Engineer: The target is the ribosomal silencing factor RsfS from Actinomycetota: MEAQEIVEIAAQAAAEKLATDISIIDVSSIFVITDYFMICSGQTGRQVQTIAENIEDKLRELKVRKIGLEGDKEKSWILLDFGAVIVHIFTQEQRNFYQLEKLWSDAPRRTWETG

The starting binder is a nanobody, numbered sequentially along the chain: QVQLVESGGGLVQAGGSLRLSCAVSGRTIDTYIFGWFRQAPGKEREFVAGIRGKTGLAYVADSAKGRFTISRDNAKNSVYLQMDSLKPEDTALYYCAALDAKPPLYLGGEEDADYWGQGTQVTVSS

This is the structural model for those sequences.
Amino acid sequence: MEAQEIVEIAAQAAAEKLATDISIIDVSSIFVITDYFMICSGQTGRQVQTIAENIEDKLRELKVRKIGLEGDKEKSWILLDFGAVIVHIFTQEQRNFYQLEKLWSDAPRRTWETG
Amino acid sequence: QVQLVESGGGLVQAGGSLRLSCAVSGRTIDTYIFGWFRQAPGKEREFVAGIRGKTGLAYVADSAKGRFTISRDNAKNSVYLQMDSLKPEDTALYYCAALDAKPPLYLGGEEDADYWGQGTQVTVSS
Repeated sequence: MEAQEIVEIAAQAAAEKLATDISIIDVSSIFVITDYFMICSGQTGRQVQTIAENIEDKLRELKVRKIGLEGDKEKSWILLDFGAVIVHIFTQEQRNFYQLEKLWSDAPRRTWETG
Repeated sequence: QVQLVESGGGLVQAGGSLRLSCAVSGRTIDTYIFGWFRQAPGKEREFVAGIRGKTGLAYVADSAKGRFTISRDNAKNSVYLQMDSLKPEDTALYYCAALDAKPPLYLGGEEDADYWGQGTQVTVSS
């Protein structure tokens, strides 16, 4: 499955669980294996976990399995590594604090439209 | 206190390969983000490759893309830089660096690093 297809499925799965500000960043000029980051927000740690679980479930149905997982105990941040696509899910507070996407401010990006 | 000790540098002909090792003591590598940096004479220290210790998520500078691979071995508590298709311009002192893994960080500039090794020299002859 192509990286663009994977990231779009992840974005749609995040939207289904009411993730906000879903951003897709082309990082293929920076990372060796990875072509896209997807960054999105949830309101609480519980929602962040629900978003992550739905993304993983939808991709698993298509035989795309995660190869890595990171996060904190409070679920204020979760990283899902699918190889060609890396997903970062934050609570809004932690997203505002870390501002991760500014590290790649020159990289091409788009906002995913919900619905 | 974490300590980083590099090894594996040396003299190699253009087109050859070397594998650098960074032995990590004090803490397990899954608590850090690691990077390799290099400094040629008269130049600024530049980022080469980085890796998140917990997942192994790896990224490389443009100059290394397709030629260098960063990896980790949890059992040996070590980080590696496999350098293939070496060119004379790869000649430099190579440093291992580490940053405490606070989500969601990536090590990409020398000012980001918390810890540094002593460096190992790589010399590529034409």

Analyst: All structures and outcomes here are computed, not measured.

Engineer: Characterise the binding outcome of P104M with L105T.

Analyst: Predicted binding is greatly impaired, so the starting design remains the template. In CDR3, P104 rests against the target's aromatic W77, F90 and Y98, while L105 only grazes Y98. The variant has no reliable pose. Losing the rigid proline ring may be the cause, but the two mutations are not separated here.

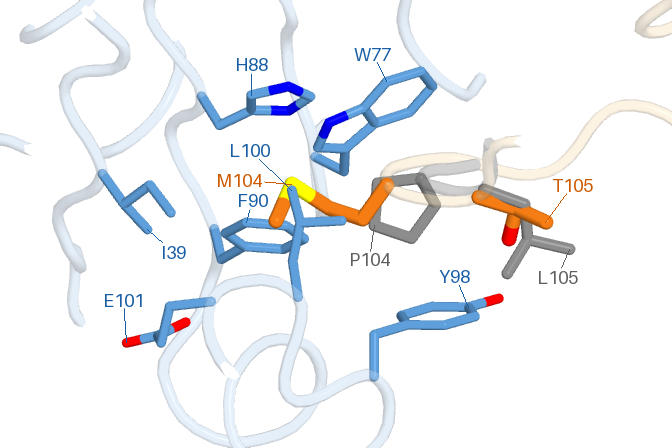
P104M and L105T are laid onto the earlier pose near target W77, F90 and Y98, with old side chains gray, new ones orange and target residues blue. In every panel, a dashed line is a polar contact in that particular model; the text follows the consensus of the predictions, so the two can differ.

Engineer: What would you expect from L57I with G108K?

Analyst: Expect stronger binding, probably; this becomes the template. In CDR2, I57 keeps the leucine's contacts with target F31 and I86 and adds L79 and D81, so its branching may suit this largely hydrophobic patch. In CDR3, G108 has no steady contact, whereas K108 brushes target L103 and W104. The binder's framework residue K65 also gains contact with target S29. Either mutation could supply the gain.

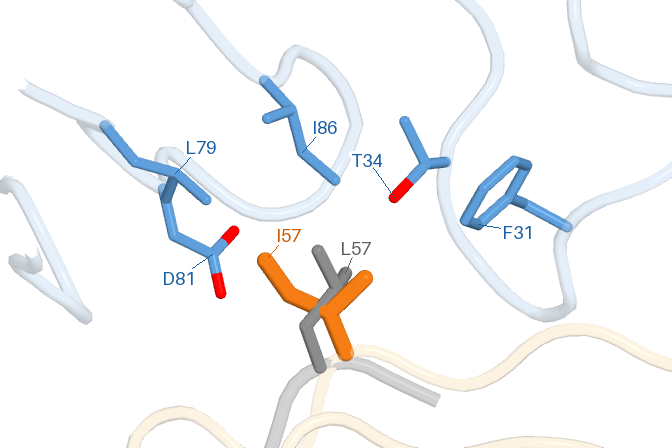
L57I is shown with target F31, L79, D81 and I86.

Engineer: Does P103V with K108F make a better binder?

Analyst: No, a far worse one is predicted, and the template stays. The binder's P103 in CDR3 lies against target Y98, and K108 lightly touches target L103 and W104. Hydrophobic replacements might seem suited to such neighbors, but no dependable pose emerges to show what goes wrong.

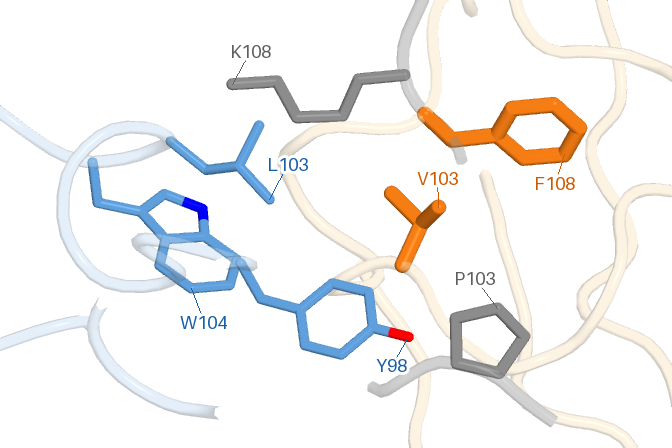
P103V and K108F are laid onto the earlier pose beside target Y98, L103 and W104.

Engineer: Is binding diminished with A58M and L105T?

Analyst: No, it is predicted to be enhanced, and both mutations enter the template. Position 58 in CDR2 keeps its backbone hydrogen bond to target V32, and the longer methionine adds nonpolar contact with V32 and I33. Position 105 trades a light touch on target Y98 for light touches on L100 and L103. The methionine is a plausible, though unisolated, source of the gain. Since T105 is tolerated here, suspicion for the first step falls on P104M.

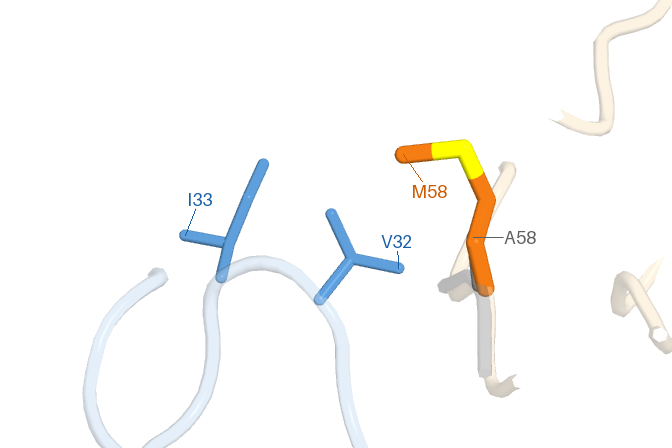
A58M is shown beside target V32 and I33.

Engineer: How does binding respond to P103V with T105G?

Analyst: It is predicted to be about unchanged, so the template is kept. In this template P103 only grazes target Y98, and valine sits more firmly against it. G105 loses the faint contact with target L103 but still brushes L100. Both positions seem peripheral, unless their effects cancel. That also makes K108F the likelier cause of the earlier loss with P103V.

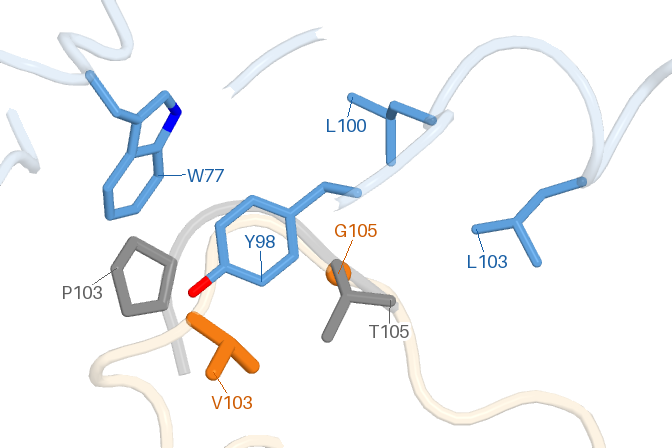
P103V and T105G are shown with target W77, Y98, L100 and L103.

Engineer: What should I expect from Y106R?

Analyst: Expect much weaker binding; the template stands. Y106 in CDR3 nestles among target F31, F37, H88, L100, L103 and W104, and hydrogen-bonds to H88. With arginine, the model finds no convincing pose. A flexible, charged side chain is probably a poor substitute for an aromatic ring in such a hydrophobic pocket.

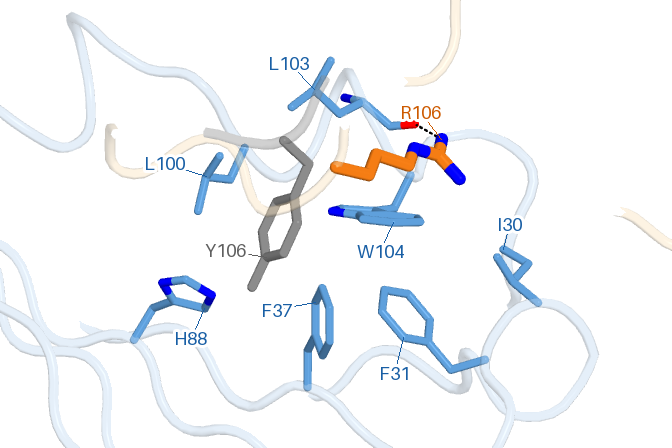
Y106R is shown among target F31, F37, H88, L100, L103 and W104.

Engineer: Do R52G and P104G improve the binder?

Analyst: No, the prediction is far worse, and neither is kept. R52 in CDR2 forms a salt bridge with target E70 and lies against L79; glycine barely reaches E70. G104 only skims target W77, H88, F90 and L100, where proline sat snugly on the aromatic patch.

The binder's K54 and T55 gain backbone hydrogen bonds to E70, and its K102 meets target Y98, but I57, M58 and K65 each lose a contact. Removing two side chains probably both empties the interface and loosens the loops.

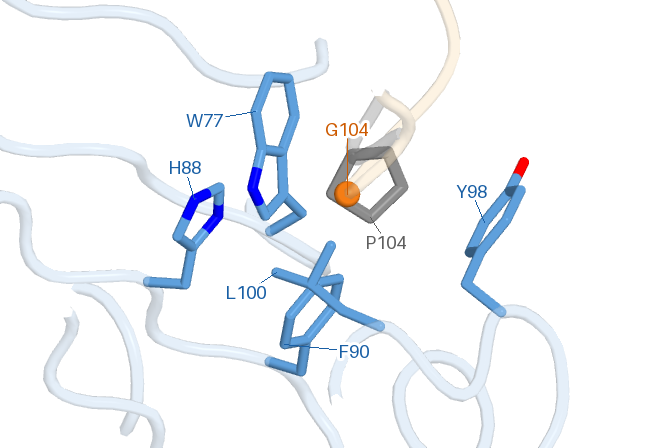
P104G is shown with target W77, H88, F90, Y98 and L100.

Engineer: Is binding reduced in the variant with P104L and Y106H?

Analyst: Yes, sharply in the prediction, so the template is unchanged. L104 leaves target W77, F90 and Y98 and merely brushes L100 and L103. The smaller, more polar H106 retains only target F31 and W104, without the H88 hydrogen bond.

The binder's K102 and P103 pick up target Y98 and F90 respectively, which suggests that CDR3 shifts. Farther away, R52 loses packing on target E70, and V60 and K65 lose hydrogen bonds to the backbone of target I30 and S28.

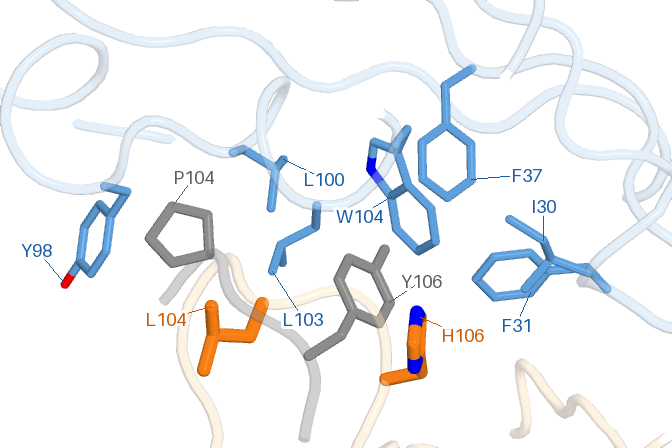
P104L and Y106H are shown with target F31, F37, Y98, L100, L103 and W104.

Engineer: Characterise the effect of I57M with P104D.

Analyst: Modelled binding is severely impaired, and both are dropped. I57 normally contacts target F31, L79, D81 and I86, but the variant yields no trustworthy pose. Aspartate at 104 would put a charge against the target's aromatic patch, which is probably costly. Methionine at 57 cannot be judged separately.

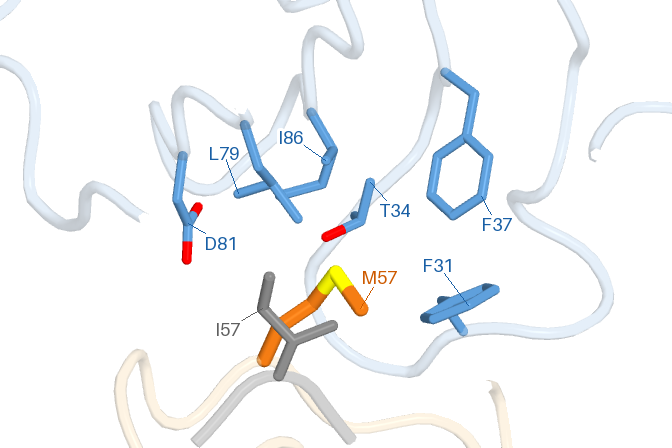
I57M is shown near target F31, L79, D81 and I86.

Engineer: What would you expect from P103I with K108L?

Analyst: Much weaker binding is likely, and the template holds. P103 has only its light contact with target Y98, but K108 in this template hydrogen-bonds to the backbone of target L103. A leucine side chain cannot do that, and no reliable pose is found. Both hydrophobic replacements of K108 fare badly, which suggests the lysine matters, although each comes with a mutation at 103.

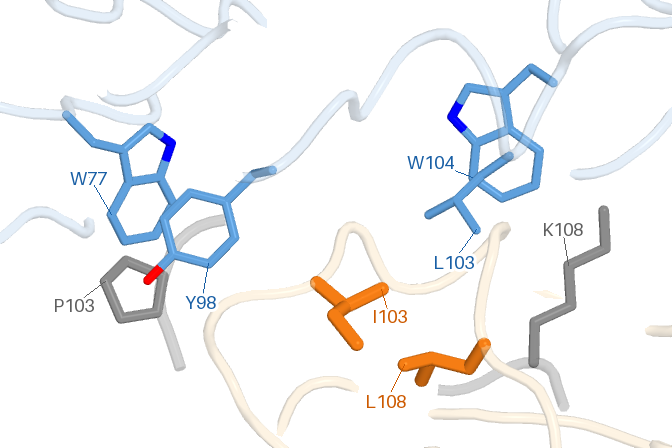
P103I and K108L are laid onto the earlier pose near target W77, Y98, L103 and W104.

Engineer: Does T55H make this a better binder?

Analyst: No, it is predicted to be far worse, so threonine stays. T55 in CDR2 fits against G68 and E70 on a target strand and hydrogen-bonds to E70. The histidine variant has no credible pose. Its ring may be too large for that close approach, or unable to reproduce the hydroxyl's bond.

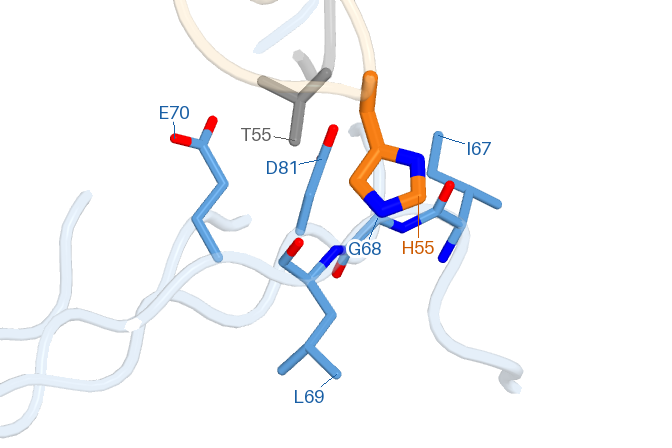
T55H is laid onto the earlier pose beside target G68, L69 and E70.

Engineer: Is binding diminished with P103S?

Analyst: No, the model has it enhanced, and S103 joins the template. Proline grazes target Y98, and serine grazes both W77 and Y98. So small a change in contacts does not explain the gain. A small, less constrained residue may help the neighboring P104 settle, but that is conjecture.

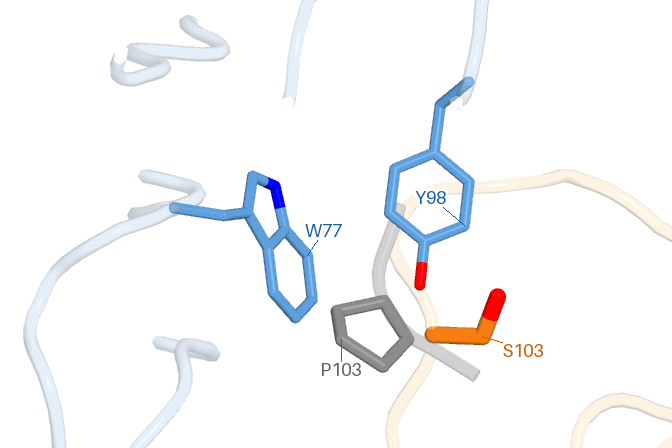
P103S is shown with target W77 and Y98.

Engineer: What is the outcome of R52L with T55D?

Analyst: Predicted binding is heavily impaired, with no dependable pose, and the template is retained. Both original residues engage target E70, R52 through a salt bridge and T55 through a hydrogen bond. Leucine removes the positive charge while aspartate brings a negative one close, so attraction plausibly turns into repulsion. Their shares of the loss are unknown.

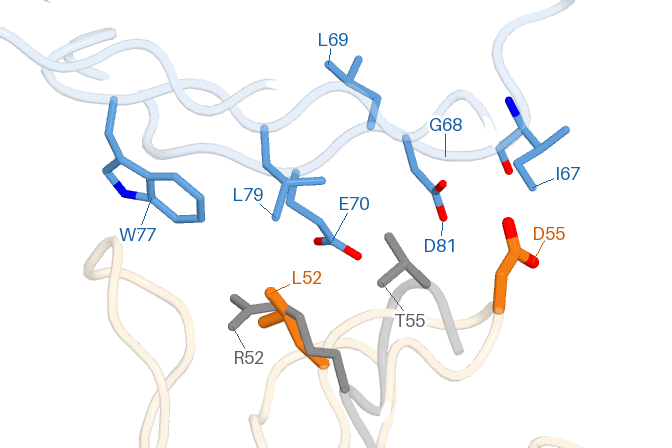
R52L and T55D are shown with target G68, E70 and L79.

Engineer: What should I expect from T105L with Y106W?

Analyst: Expect weaker binding, probably, so neither is carried forward. L105 rests on target Y98 instead of brushing L100 and L103, and the binder's S103 also presses on Y98. W106 contacts the same pocket residues as tyrosine but lacks the hydrogen bond to target H88. The large ring may preserve much of the fit while missing that polar link, though T105L could also contribute.

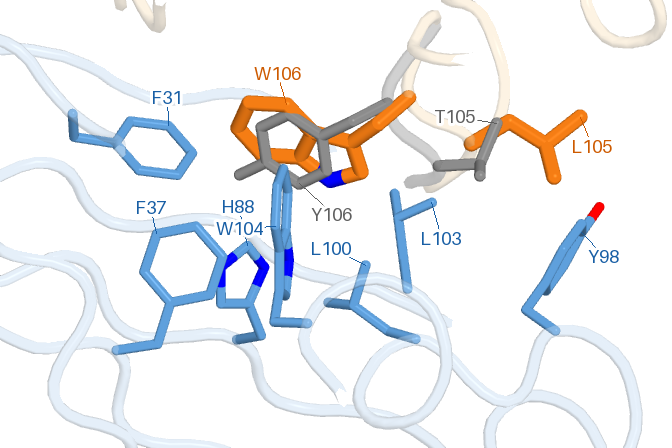
T105L and Y106W are shown with target F31, F37, H88, Y98, L100, L103 and W104.

Engineer: Does Y59F improve the binder?

Analyst: No, it is predicted to be worse, and tyrosine stays. Y59 in CDR2 lies against target I30 and F31, while phenylalanine keeps only F31. No hydrogen bond appears for the hydroxyl, so its value may lie in extending the side chain's reach along this target loop.

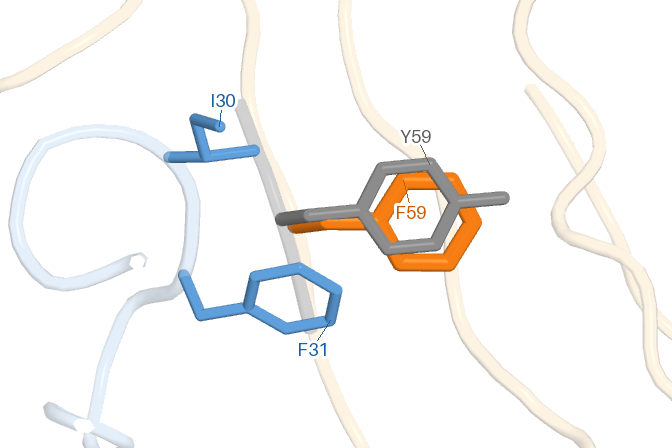
Y59F is shown beside target I30 and F31.

Engineer: Is binding weakened by T105S with Y106D?

Analyst: Yes, greatly in the model, so the template remains. S105 keeps the threonine's light contacts with target L100 and L103. D106 loses the H88 hydrogen bond and nearly all the pocket contacts, only grazing target L103. That points to the short, charged aspartate as the likely cause.

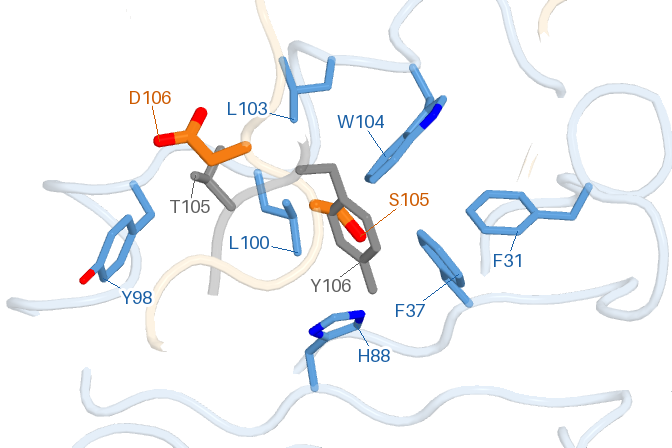
T105S and Y106D are shown with target F31, F37, H88, L100, L103 and W104.

Engineer: Characterise the binding outcome of P104I.

Analyst: Predicted binding is greatly impaired, and proline stays. Isoleucine still contacts target W77, F90 and Y98 and even adds Q94, so the contacts alone do not explain the loss. Proline's compact ring and restricted backbone may give CDR3 the shape it needs, which would fit every replacement tried here.

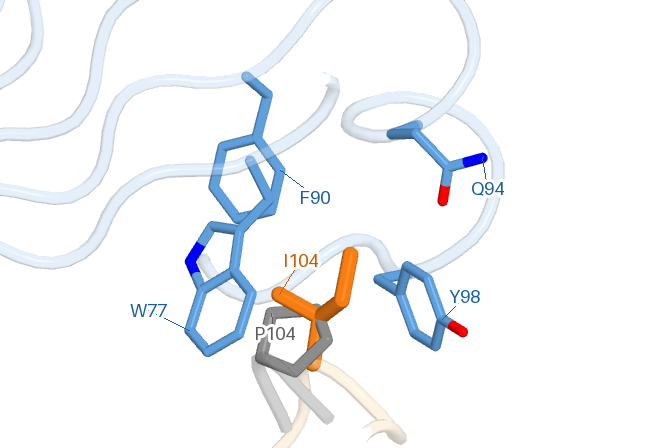
P104I is shown with target W77, F90, Q94 and Y98.

Engineer: Which design is best overall?

Analyst: The template carrying L57I, A58M, P103S, L105T and G108K, which has a confidently modelled interface and is predicted to bind far better than the start: QVQLVESGGGLVQAGGSLRLSCAVSGRTIDTYIFGWFRQAPGKEREFVAGIRGKTGIMYVADSAKGRFTISRDNAKNSVYLQMDSLKPEDTALYYCAALDAKSPTYLKGEEDADYWGQGTQVTVSS

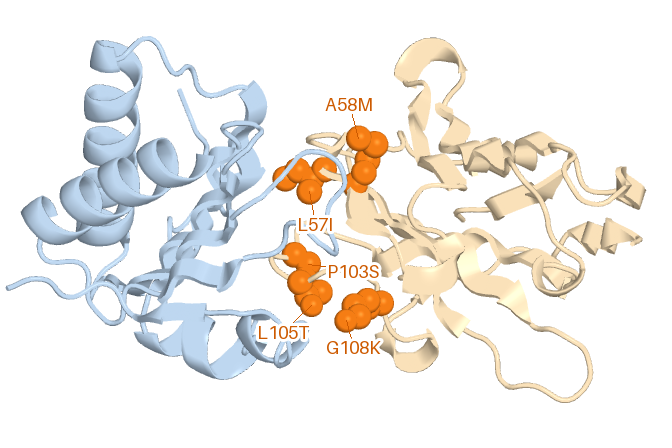
The final complex is shown with the target pale blue, the binder pale orange and the side chains that differ from the start as orange spheres.

Engineer: What does this target want from a binder?

Analyst: In CDR3, the predictions favor proline at 104 against target W77, F90 and Y98, and tyrosine at 106 to fill the hydrophobic pocket and bond to target H88. Serine is favored at 103, and lysine at 108 reaches the target backbone. Position 105 seems more tolerant.

In CDR2, they favor a positive R52 and a small, hydroxyl-bearing T55 at target E70. Hydrophobic I57 and M58, both introduced in paired mutations, join Y59 along the target's I30 to I33 loop. Backbone hydrogen bonds from M58 and the framework's V60 hold that loop, with K65 bonding to the backbone of target S28 and S29.

They disfavor replacing P104, putting a charge at 106, removing the hydroxyl of Y59 or placing histidine at 55. With less certainty, they also argue against losing R52, making 55 acidic or making 108 hydrophobic.